# Reading an antibody interface on an autotransporter protein

The target is a sequence from a Sphingopyxis outer membrane autotransporter barrel domain protein: MDRLDQIIELQSRFGALKQRAHDYRSNLGQQPEDQGLQLLDTVETVSRDQLDTLEKLKAQIIAGNSFLARFTLWMSNRNAAAMERLMNKAEEDVS

The starting binder is an antibody Fv: VH: QVQLVQSGAEVKKPGASVKVSCETSGYNIKYYAISWVRQAPGHGLEWMGWISPFLDEINYAQKLQGRVTMTTDTSTSTAYMELRSLRSDDTAVYYCARPYHFFGNLAYWGQGTLVTVSS VL: DIQMTQSPSSVSASVGDRVTITCRASQGIINYLAWFQHKPGKAPKLLIYAASKLHSGVPSRFSGSGSGTDFTLTISSLQPEDFATYYCQQYFGLPWTFGQGTRLEIK

The site is mostly helical. The heavy chain (HC) meets nonpolar target residues such as Leu39, Ala82, Met83 and Leu86, while the light chain (LC) faces Phe71, Met75 and a polar stretch from Arg48 to Thr53. Binder residues are marked HC or LC and numbered sequentially along each chain.

Every structure and binding outcome here is computed, and none is measured. Each mutant is built from, and compared with, the best design so far, called the working design.

## 1. HC 31, 32, 102 and LC 30

Q: Does HC Tyr31Ala/Tyr32Thr/Phe102Ser with LC Ile30Asp improve binding?

A: No, predicted binding is far worse, and no reliable pose emerges. The original HC rings cover target Leu39, Thr42, Ala82, Met83 and Leu86, and LC Ile30 rests on target Thr53 and Thr72. Small or charged side chains probably cover these surfaces poorly, though no single replacement can be blamed.

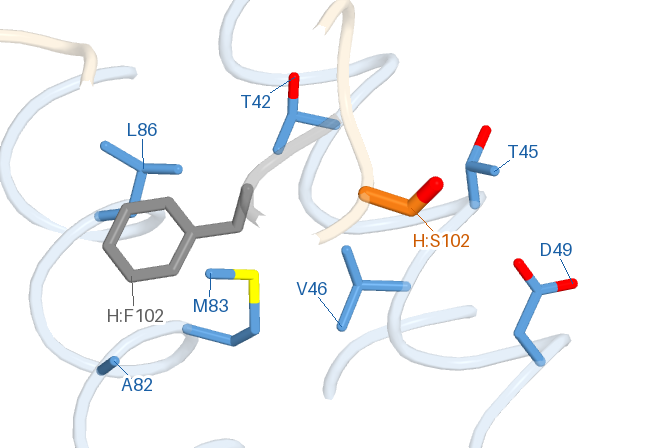
HC Phe102Ser, laid onto the earlier pose near target Ala82, Met83 and Leu86, with the old side chain gray, the new one orange and target residues blue. In every panel, a dashed line is a polar contact in that particular model; the discussion ignores those that don't recur across predictions.

## 2. HC 32, 54, 102 and LC 32

Q: Does HC Tyr32Phe/Phe54Lys/Phe102Leu with LC Tyr32Phe retain, exceed or fall short of the working design's binding?

A: It is predicted to fall far short, with no dependable pose. Both tyrosines lose their hydroxyls, having hydrogen-bonded to target Gln38 and Thr42 (HC) and Gln50 (LC). HC 102 loses its ring, and HC Lys54 would put a positive charge beside target Arg85. Any of these could contribute.

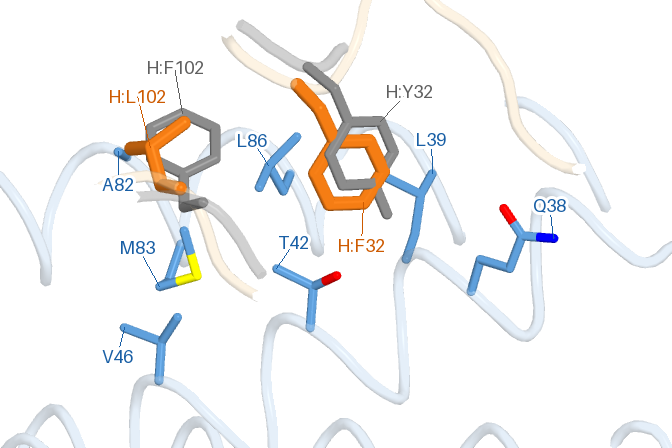
HC Phe102Leu and Tyr32Phe near target Gln38, Thr42, Ala82 and Met83.

## 3. LC 52

Q: Can LC Ser52Asp be regarded as beneficial?

A: Yes, it is predicted to help, and it enters the working design. This CDR-L2 serine has no steady contact, while the aspartate sits near the target's own Asp52, a like charge. LC Lys53 loses its salt bridge to target Asp49, and LC Phe92 gains packing on target Leu68. These mixed changes do not clearly explain the gain.

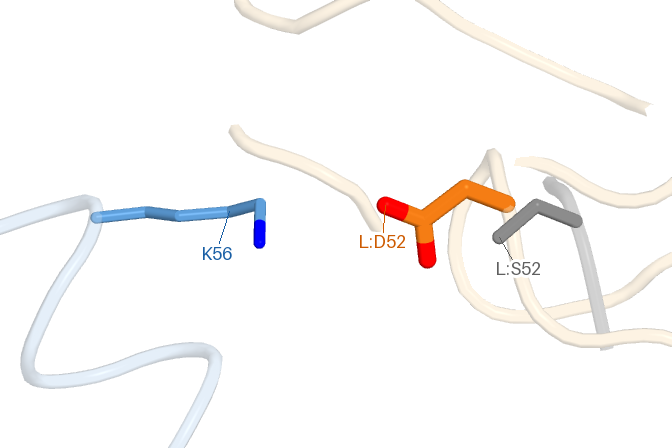
LC Ser52Asp near target Lys56.

## 4. HC 102

Q: Is HC Phe102Ile tolerated without loss of affinity?

A: No, predicted affinity drops. The CDR-H3 phenylalanine spans target Ala82 and Met83, whereas isoleucine keeps only Met83. LC Phe92 also loses target Leu68. Hydrophobicity alone seems insufficient here, and the ring's breadth probably matters.

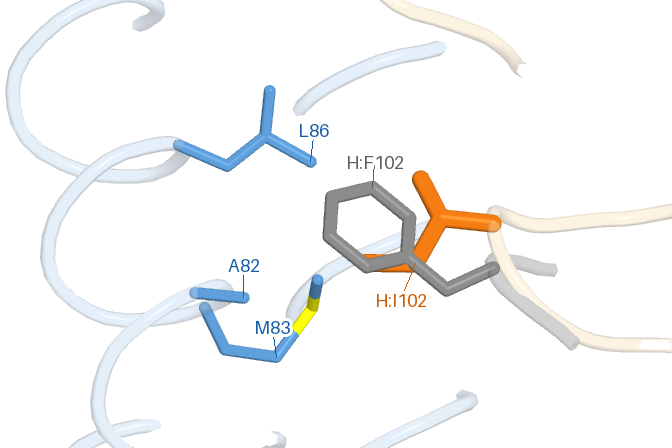
HC Phe102Ile beside target Ala82, Met83 and Leu86.

## 5. HC 32

Q: Does HC Tyr32Val make the antibody bind better?

A: No, it is predicted to bind worse. This CDR-H1 tyrosine packs against target Leu39 and Thr42 and hydrogen-bonds to Thr42 and the Gln38 backbone. Valine, short and without a hydroxyl, holds no steady contact. The bond from LC Tyr32 to target Gln50 also disappears.

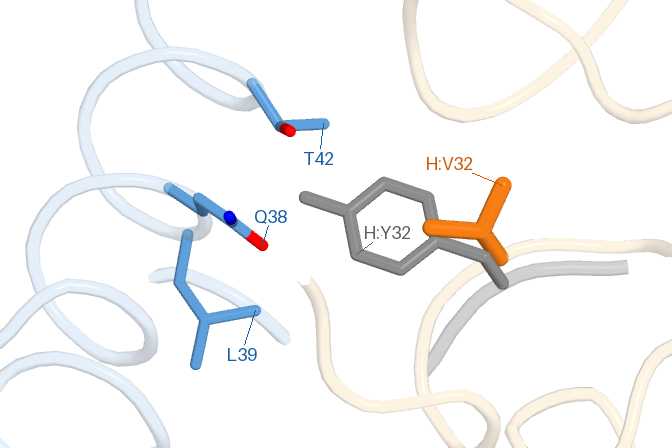
HC Tyr32Val beside target Gln38, Leu39 and Thr42.

## 6. HC 32, 57, 100 and LC 32

Q: How does HC Tyr32Phe/Glu57Val/Tyr100Leu with LC Tyr32Arg compare with the working design?

A: Its predicted binding falls far short, and the pose shifts. HC Phe32 and Leu100 make no steady contact. HC Val57 trades a salt bridge with target Arg78 for packing on Trp74 and Arg78. LC Arg32 gives up target Gln50 but pairs with Asp49 and hydrogen-bonds to Thr53. New contacts apparently cannot offset the lost ones, which include HC Gly26's backbone bond to target Gln38.

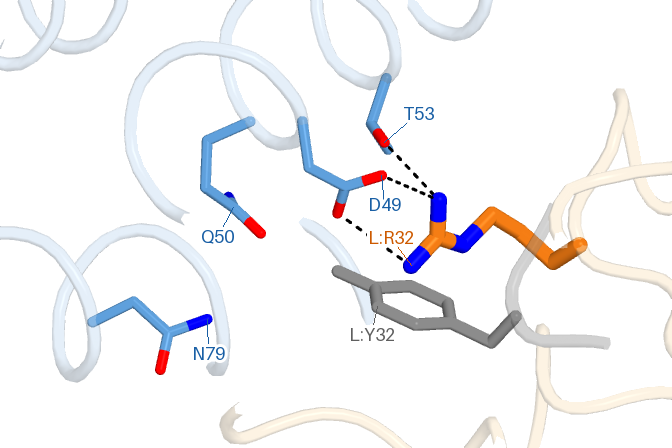
LC Tyr32Arg among target Asp49, Gln50, Thr53 and Asn79.

## 7. HC 102 and LC 30, 32, 52

Q: Is HC Phe102Leu with LC Ile30Ser/Tyr32Gln/Asp52Gly beneficial for engaging the target?

A: No, it is predicted to be strongly detrimental, leaving no credible pose. It removes the HC ring on target Ala82 and Met83, the LC isoleucine on Thr72, the LC tyrosine at Gln50 and Thr53, and the recently added aspartate. Lost packing is a plausible cause, but the effects cannot be separated.

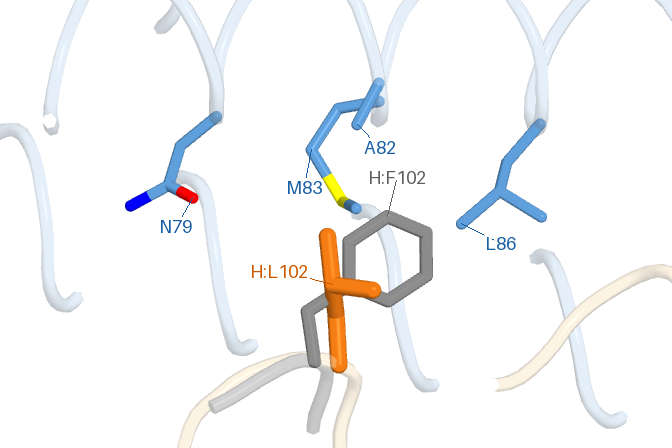
HC Phe102Leu near target Asn79, Ala82, Met83 and Leu86.

## 8. LC 49

Q: Is LC Tyr49Phe tolerated without loss of affinity?

A: No, modelled affinity falls. This framework tyrosine grazes target Thr45, Arg48 and Asp49, while phenylalanine grazes only Asp49. HC Phe103 gains packing on target Val46. The hydroxyl may suit this polar patch, although such light contacts make that uncertain.

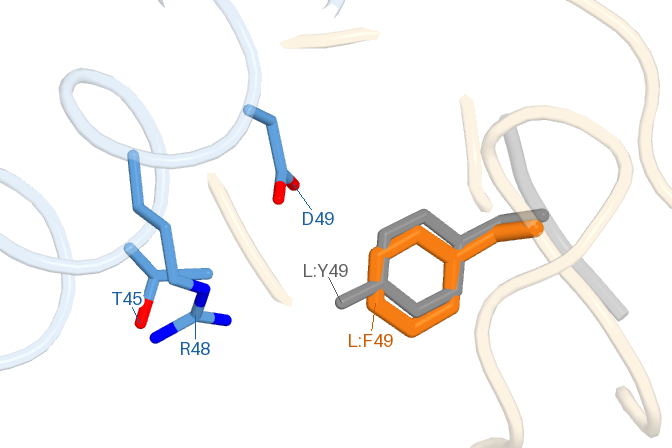
LC Tyr49Phe beside target Thr45, Arg48 and Asp49.

## 9. LC 92

Q: Does LC Phe92Tyr strengthen binding?

A: Yes, predicted binding goes up, and the working design adopts it. The CDR-L3 ring keeps its packing on target Leu68 and Phe71 and adds Met75, while hydrogen bonds form to Thr72 and the Leu68 backbone. LC Ile30 also settles against target Leu68. The gain probably comes from a hydroxyl finding polar partners at the edge of a nonpolar patch.

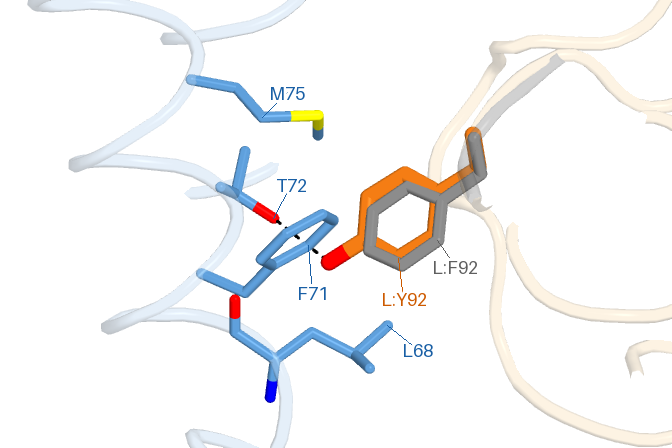
LC Phe92Tyr among target Leu68, Phe71, Thr72 and Met75.

## 10. HC 103

Q: Does HC Phe103Gln retain, exceed or fall short of the working design's binding?

A: It is predicted to retain it, and is not kept. In the working design this CDR-H3 ring only brushes target Asn79, and glutamine brushes Gln50 and Asn79. There seems to be little packing to lose.

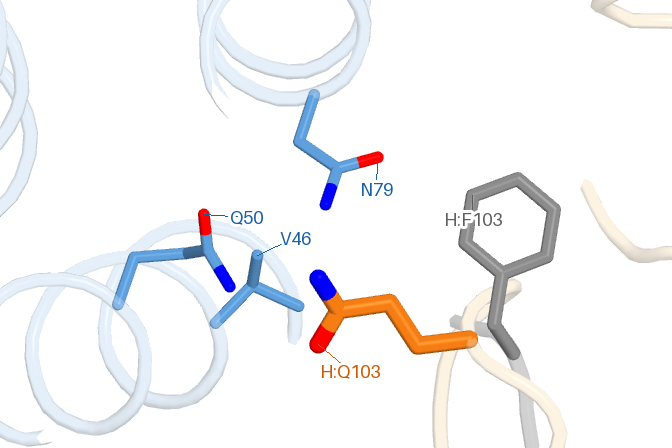
HC Phe103Gln near target Val46, Gln50 and Asn79.

## 11. HC 54 and LC 31, 53, 92

Q: Can HC Phe54Glu with LC Asn31Arg/Lys53Gly/Tyr92Arg be regarded as beneficial?

A: No, the prediction is far worse, with no trustworthy pose. Charges replace the rings on target Leu86 (HC 54) and Phe71 (LC 92). LC Asn31, which hydrogen-bonds to target Thr53, becomes a positive residue near Lys56, and LC Gly53 cannot form the salt bridge to target Asp52. Each is a possible culprit.

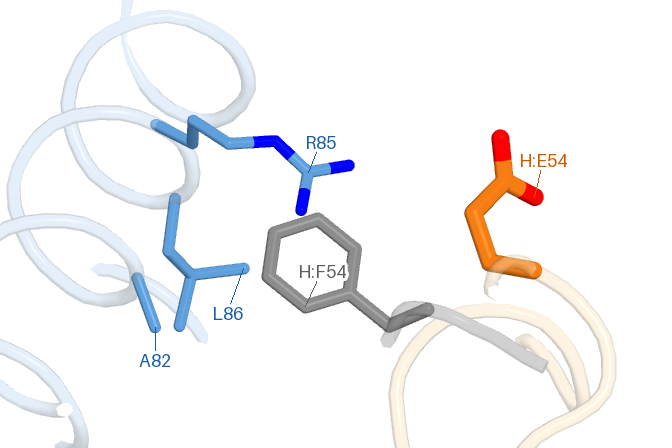
HC Phe54Glu, laid onto the earlier pose beside target Ala82, Arg85 and Leu86.

## 12. HC 27, 28, 55 and LC 27

Q: Is HC Tyr27Lys/Asn28His/Leu55Asn with LC Gln27Ile tolerated?

A: No, predicted affinity drops sharply and no convincing pose remains. The original residues only skim the target: HC 27 and 28 around Gln35, HC 55 at Arg78 and Ala82, and LC 27 at Leu68. These contacts do not explain so large a loss, though altered loop shapes might.

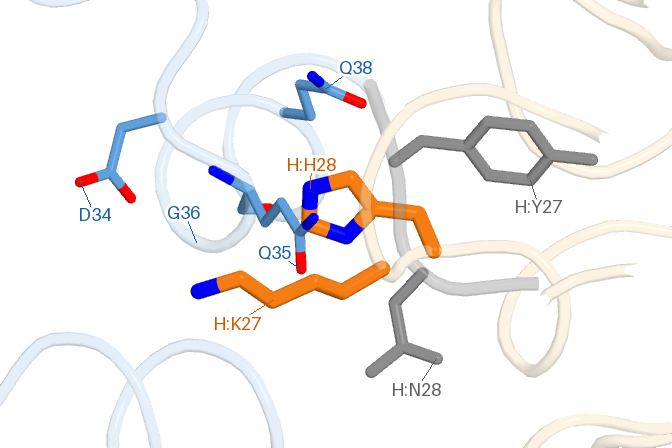
HC Asn28His and Tyr27Lys, laid onto the earlier pose near target Gln35 and Gln38.

## 13. HC 54

Q: Does HC Phe54Asn improve binding?

A: No, it is predicted to bind far worse, with no reliable pose. This CDR-H2 phenylalanine lies against target Ala82, Arg85 and Leu86 and makes a backbone hydrogen bond to Arg85. A small amide probably cannot replace that packing. The mutants carrying lysine or glutamate here fit the same preference for a large nonpolar side chain.

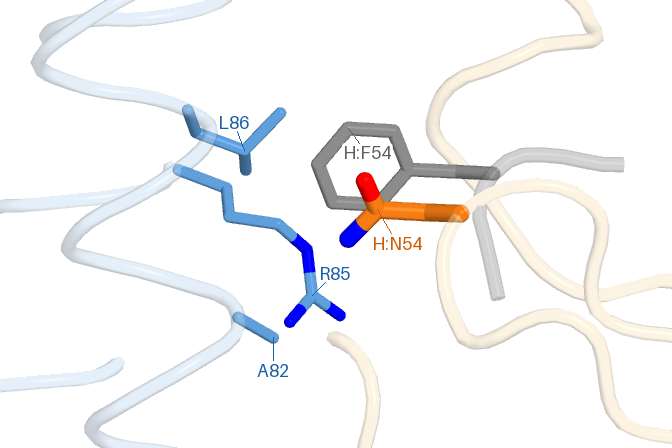
HC Phe54Asn beside target Ala82, Arg85 and Leu86.

## 14. HC 100

Q: Where does HC Tyr100Phe stand against the working design?

A: Predicted binding is about the same, so the tyrosine stays. A glancing contact with target Asp41 becomes one with Thr42, suggesting that this CDR-H3 hydroxyl contributes little.

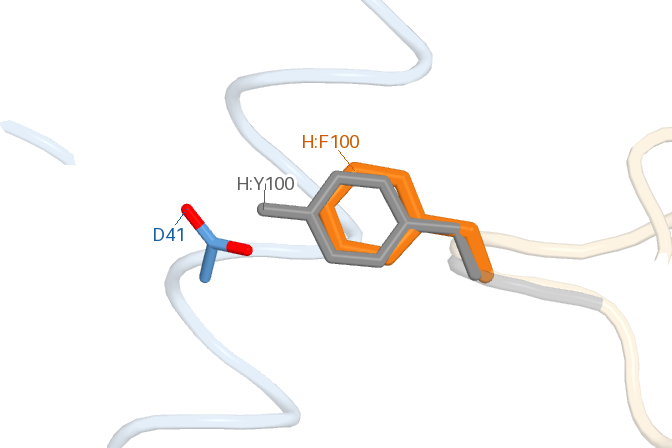
HC Tyr100Phe near target Asp41.

## 15. HC 52, 53, 103 and LC 95

Q: Is HC Ser52Asp/Pro53Ile/Phe103Gln with LC Pro95Ser beneficial?

A: Yes, it is predicted to be, and all four replacements join the working design. None of the new residues holds a steady contact, and of the old ones only HC Phe103 brushes the target, at Asn79. The contacts therefore leave the gain unexplained. Replacing prolines could let CDR-H2 and CDR-L3 settle differently, but only HC Phe103Gln has been tried alone, with little predicted effect.

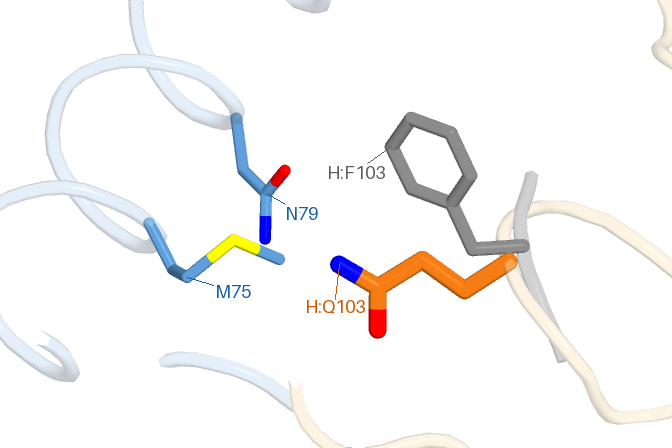
HC Phe103Gln near target Met75 and Asn79.

## 16. HC 105

Q: Is HC Asn105Asp tolerated without loss of affinity?

A: Yes, predicted affinity is about unchanged, and the working design stays as it is. Neither residue steadily touches the target from this CDR-H3 position. HC His101 gains a hydrogen bond to target Thr45 while HC Tyr32 loses packing on Thr42, changes that may cancel.

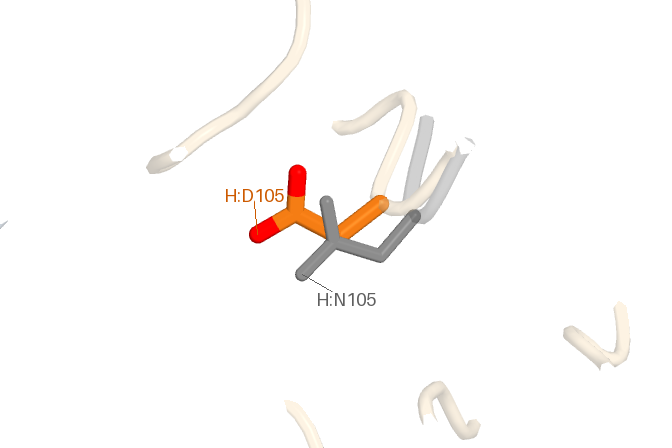
HC Asn105Asp, with no target residue close enough to draw.

## 17. HC 27, 32 and LC 30, 93

Q: Does HC Tyr27Gly/Tyr32Ile with LC Ile30Thr/Gly93Thr bind the target better?

A: No, predicted binding is far worse, and the pose cannot be trusted. HC Tyr27 and LC Ile30 and Gly93 touch the target only lightly. Losing HC Tyr32's hold on target Gln38, Leu39 and Thr42 is a likely contributor, given the valine result, but it is not isolated here.

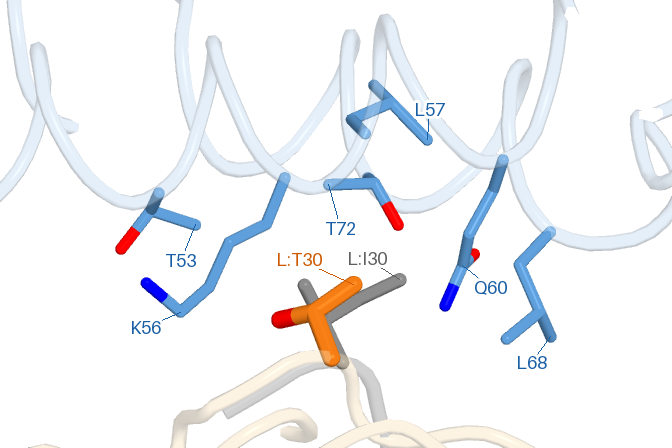
LC Ile30Thr, laid onto the earlier pose near target Thr53, Leu57, Leu68 and Thr72.

## 18. HC 56

Q: Does HC Asp56Gly retain, exceed or fall short of the working design's binding?

A: It is expected to retain it, and is not adopted. Neither residue at this CDR-H2 position has a steady target contact, which fits the indifference.

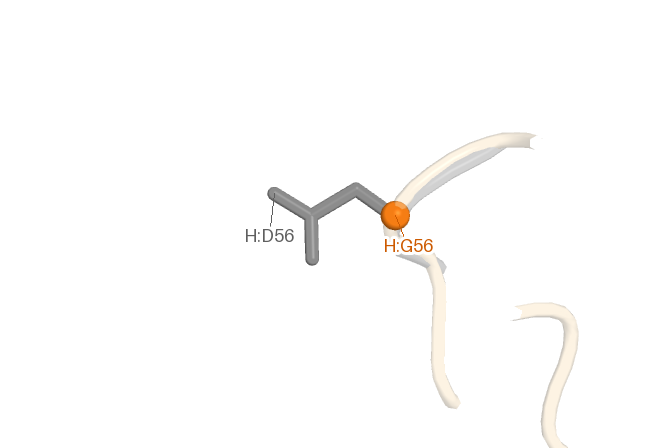
HC Asp56Gly, with no target residue close enough to draw.

## The final design

The best design is mutant 15, carrying HC Ser52Asp/Pro53Ile/Phe103Gln and LC Ser52Asp/Phe92Tyr/Pro95Ser. It is predicted to bind far better than the start, with a confidently modelled interface.

Its sequence is: VH: QVQLVQSGAEVKKPGASVKVSCETSGYNIKYYAISWVRQAPGHGLEWMGWIDIFLDEINYAQKLQGRVTMTTDTSTSTAYMELRSLRSDDTAVYYCARPYHFQGNLAYWGQGTLVTVSS VL: DIQMTQSPSSVSASVGDRVTITCRASQGIINYLAWFQHKPGKAPKLLIYAADKLHSGVPSRFSGSGSGTDFTLTISSLQPEDFATYYCQQYYGLSWTFGQGTRLEIK

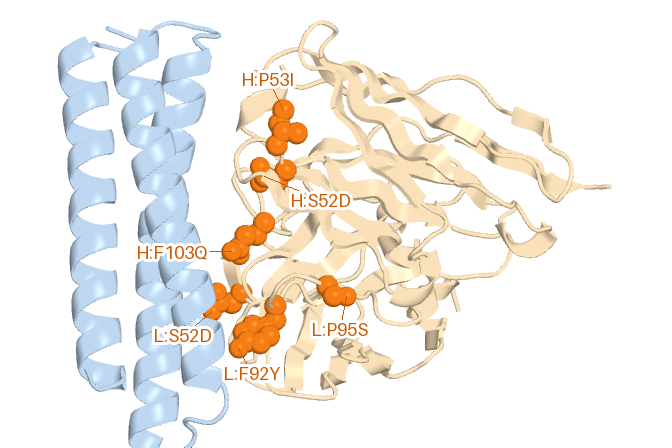
The whole final complex, with the target pale blue, the binder pale orange and side chains that differ from the start as orange spheres.

## What this target wants

The predictions favor aromatic side chains on the helices' nonpolar patches: HC Phe54 against target Arg85 and Leu86, and HC Phe102 across Val46, Asn79, Ala82 and Met83. Where polar partners border a patch, they favor tyrosine, as with HC Tyr32 at target Gln38 and Thr42, and LC Tyr92 at Leu68 and Thr72. Tyrosine is also preferred to phenylalanine at LC 49.

Other contacts persist without being tested alone. HC Tyr31 covers target Leu39, Leu86 and Lys89, LC Tyr32 bonds to Gln50, and salt bridges join HC Glu57 to target Arg78 and LC Lys53 to target Asp52.

HC 56, 100, 103 and 105 accept the single replacements tried with little predicted effect. LC Asp52 and the combined replacements of mutant 15 are favored for reasons the contacts leave open. The predictions argue against shrinking the key rings, swapping them for polar or charged side chains, or assuming that lightly touching residues can be freely changed together.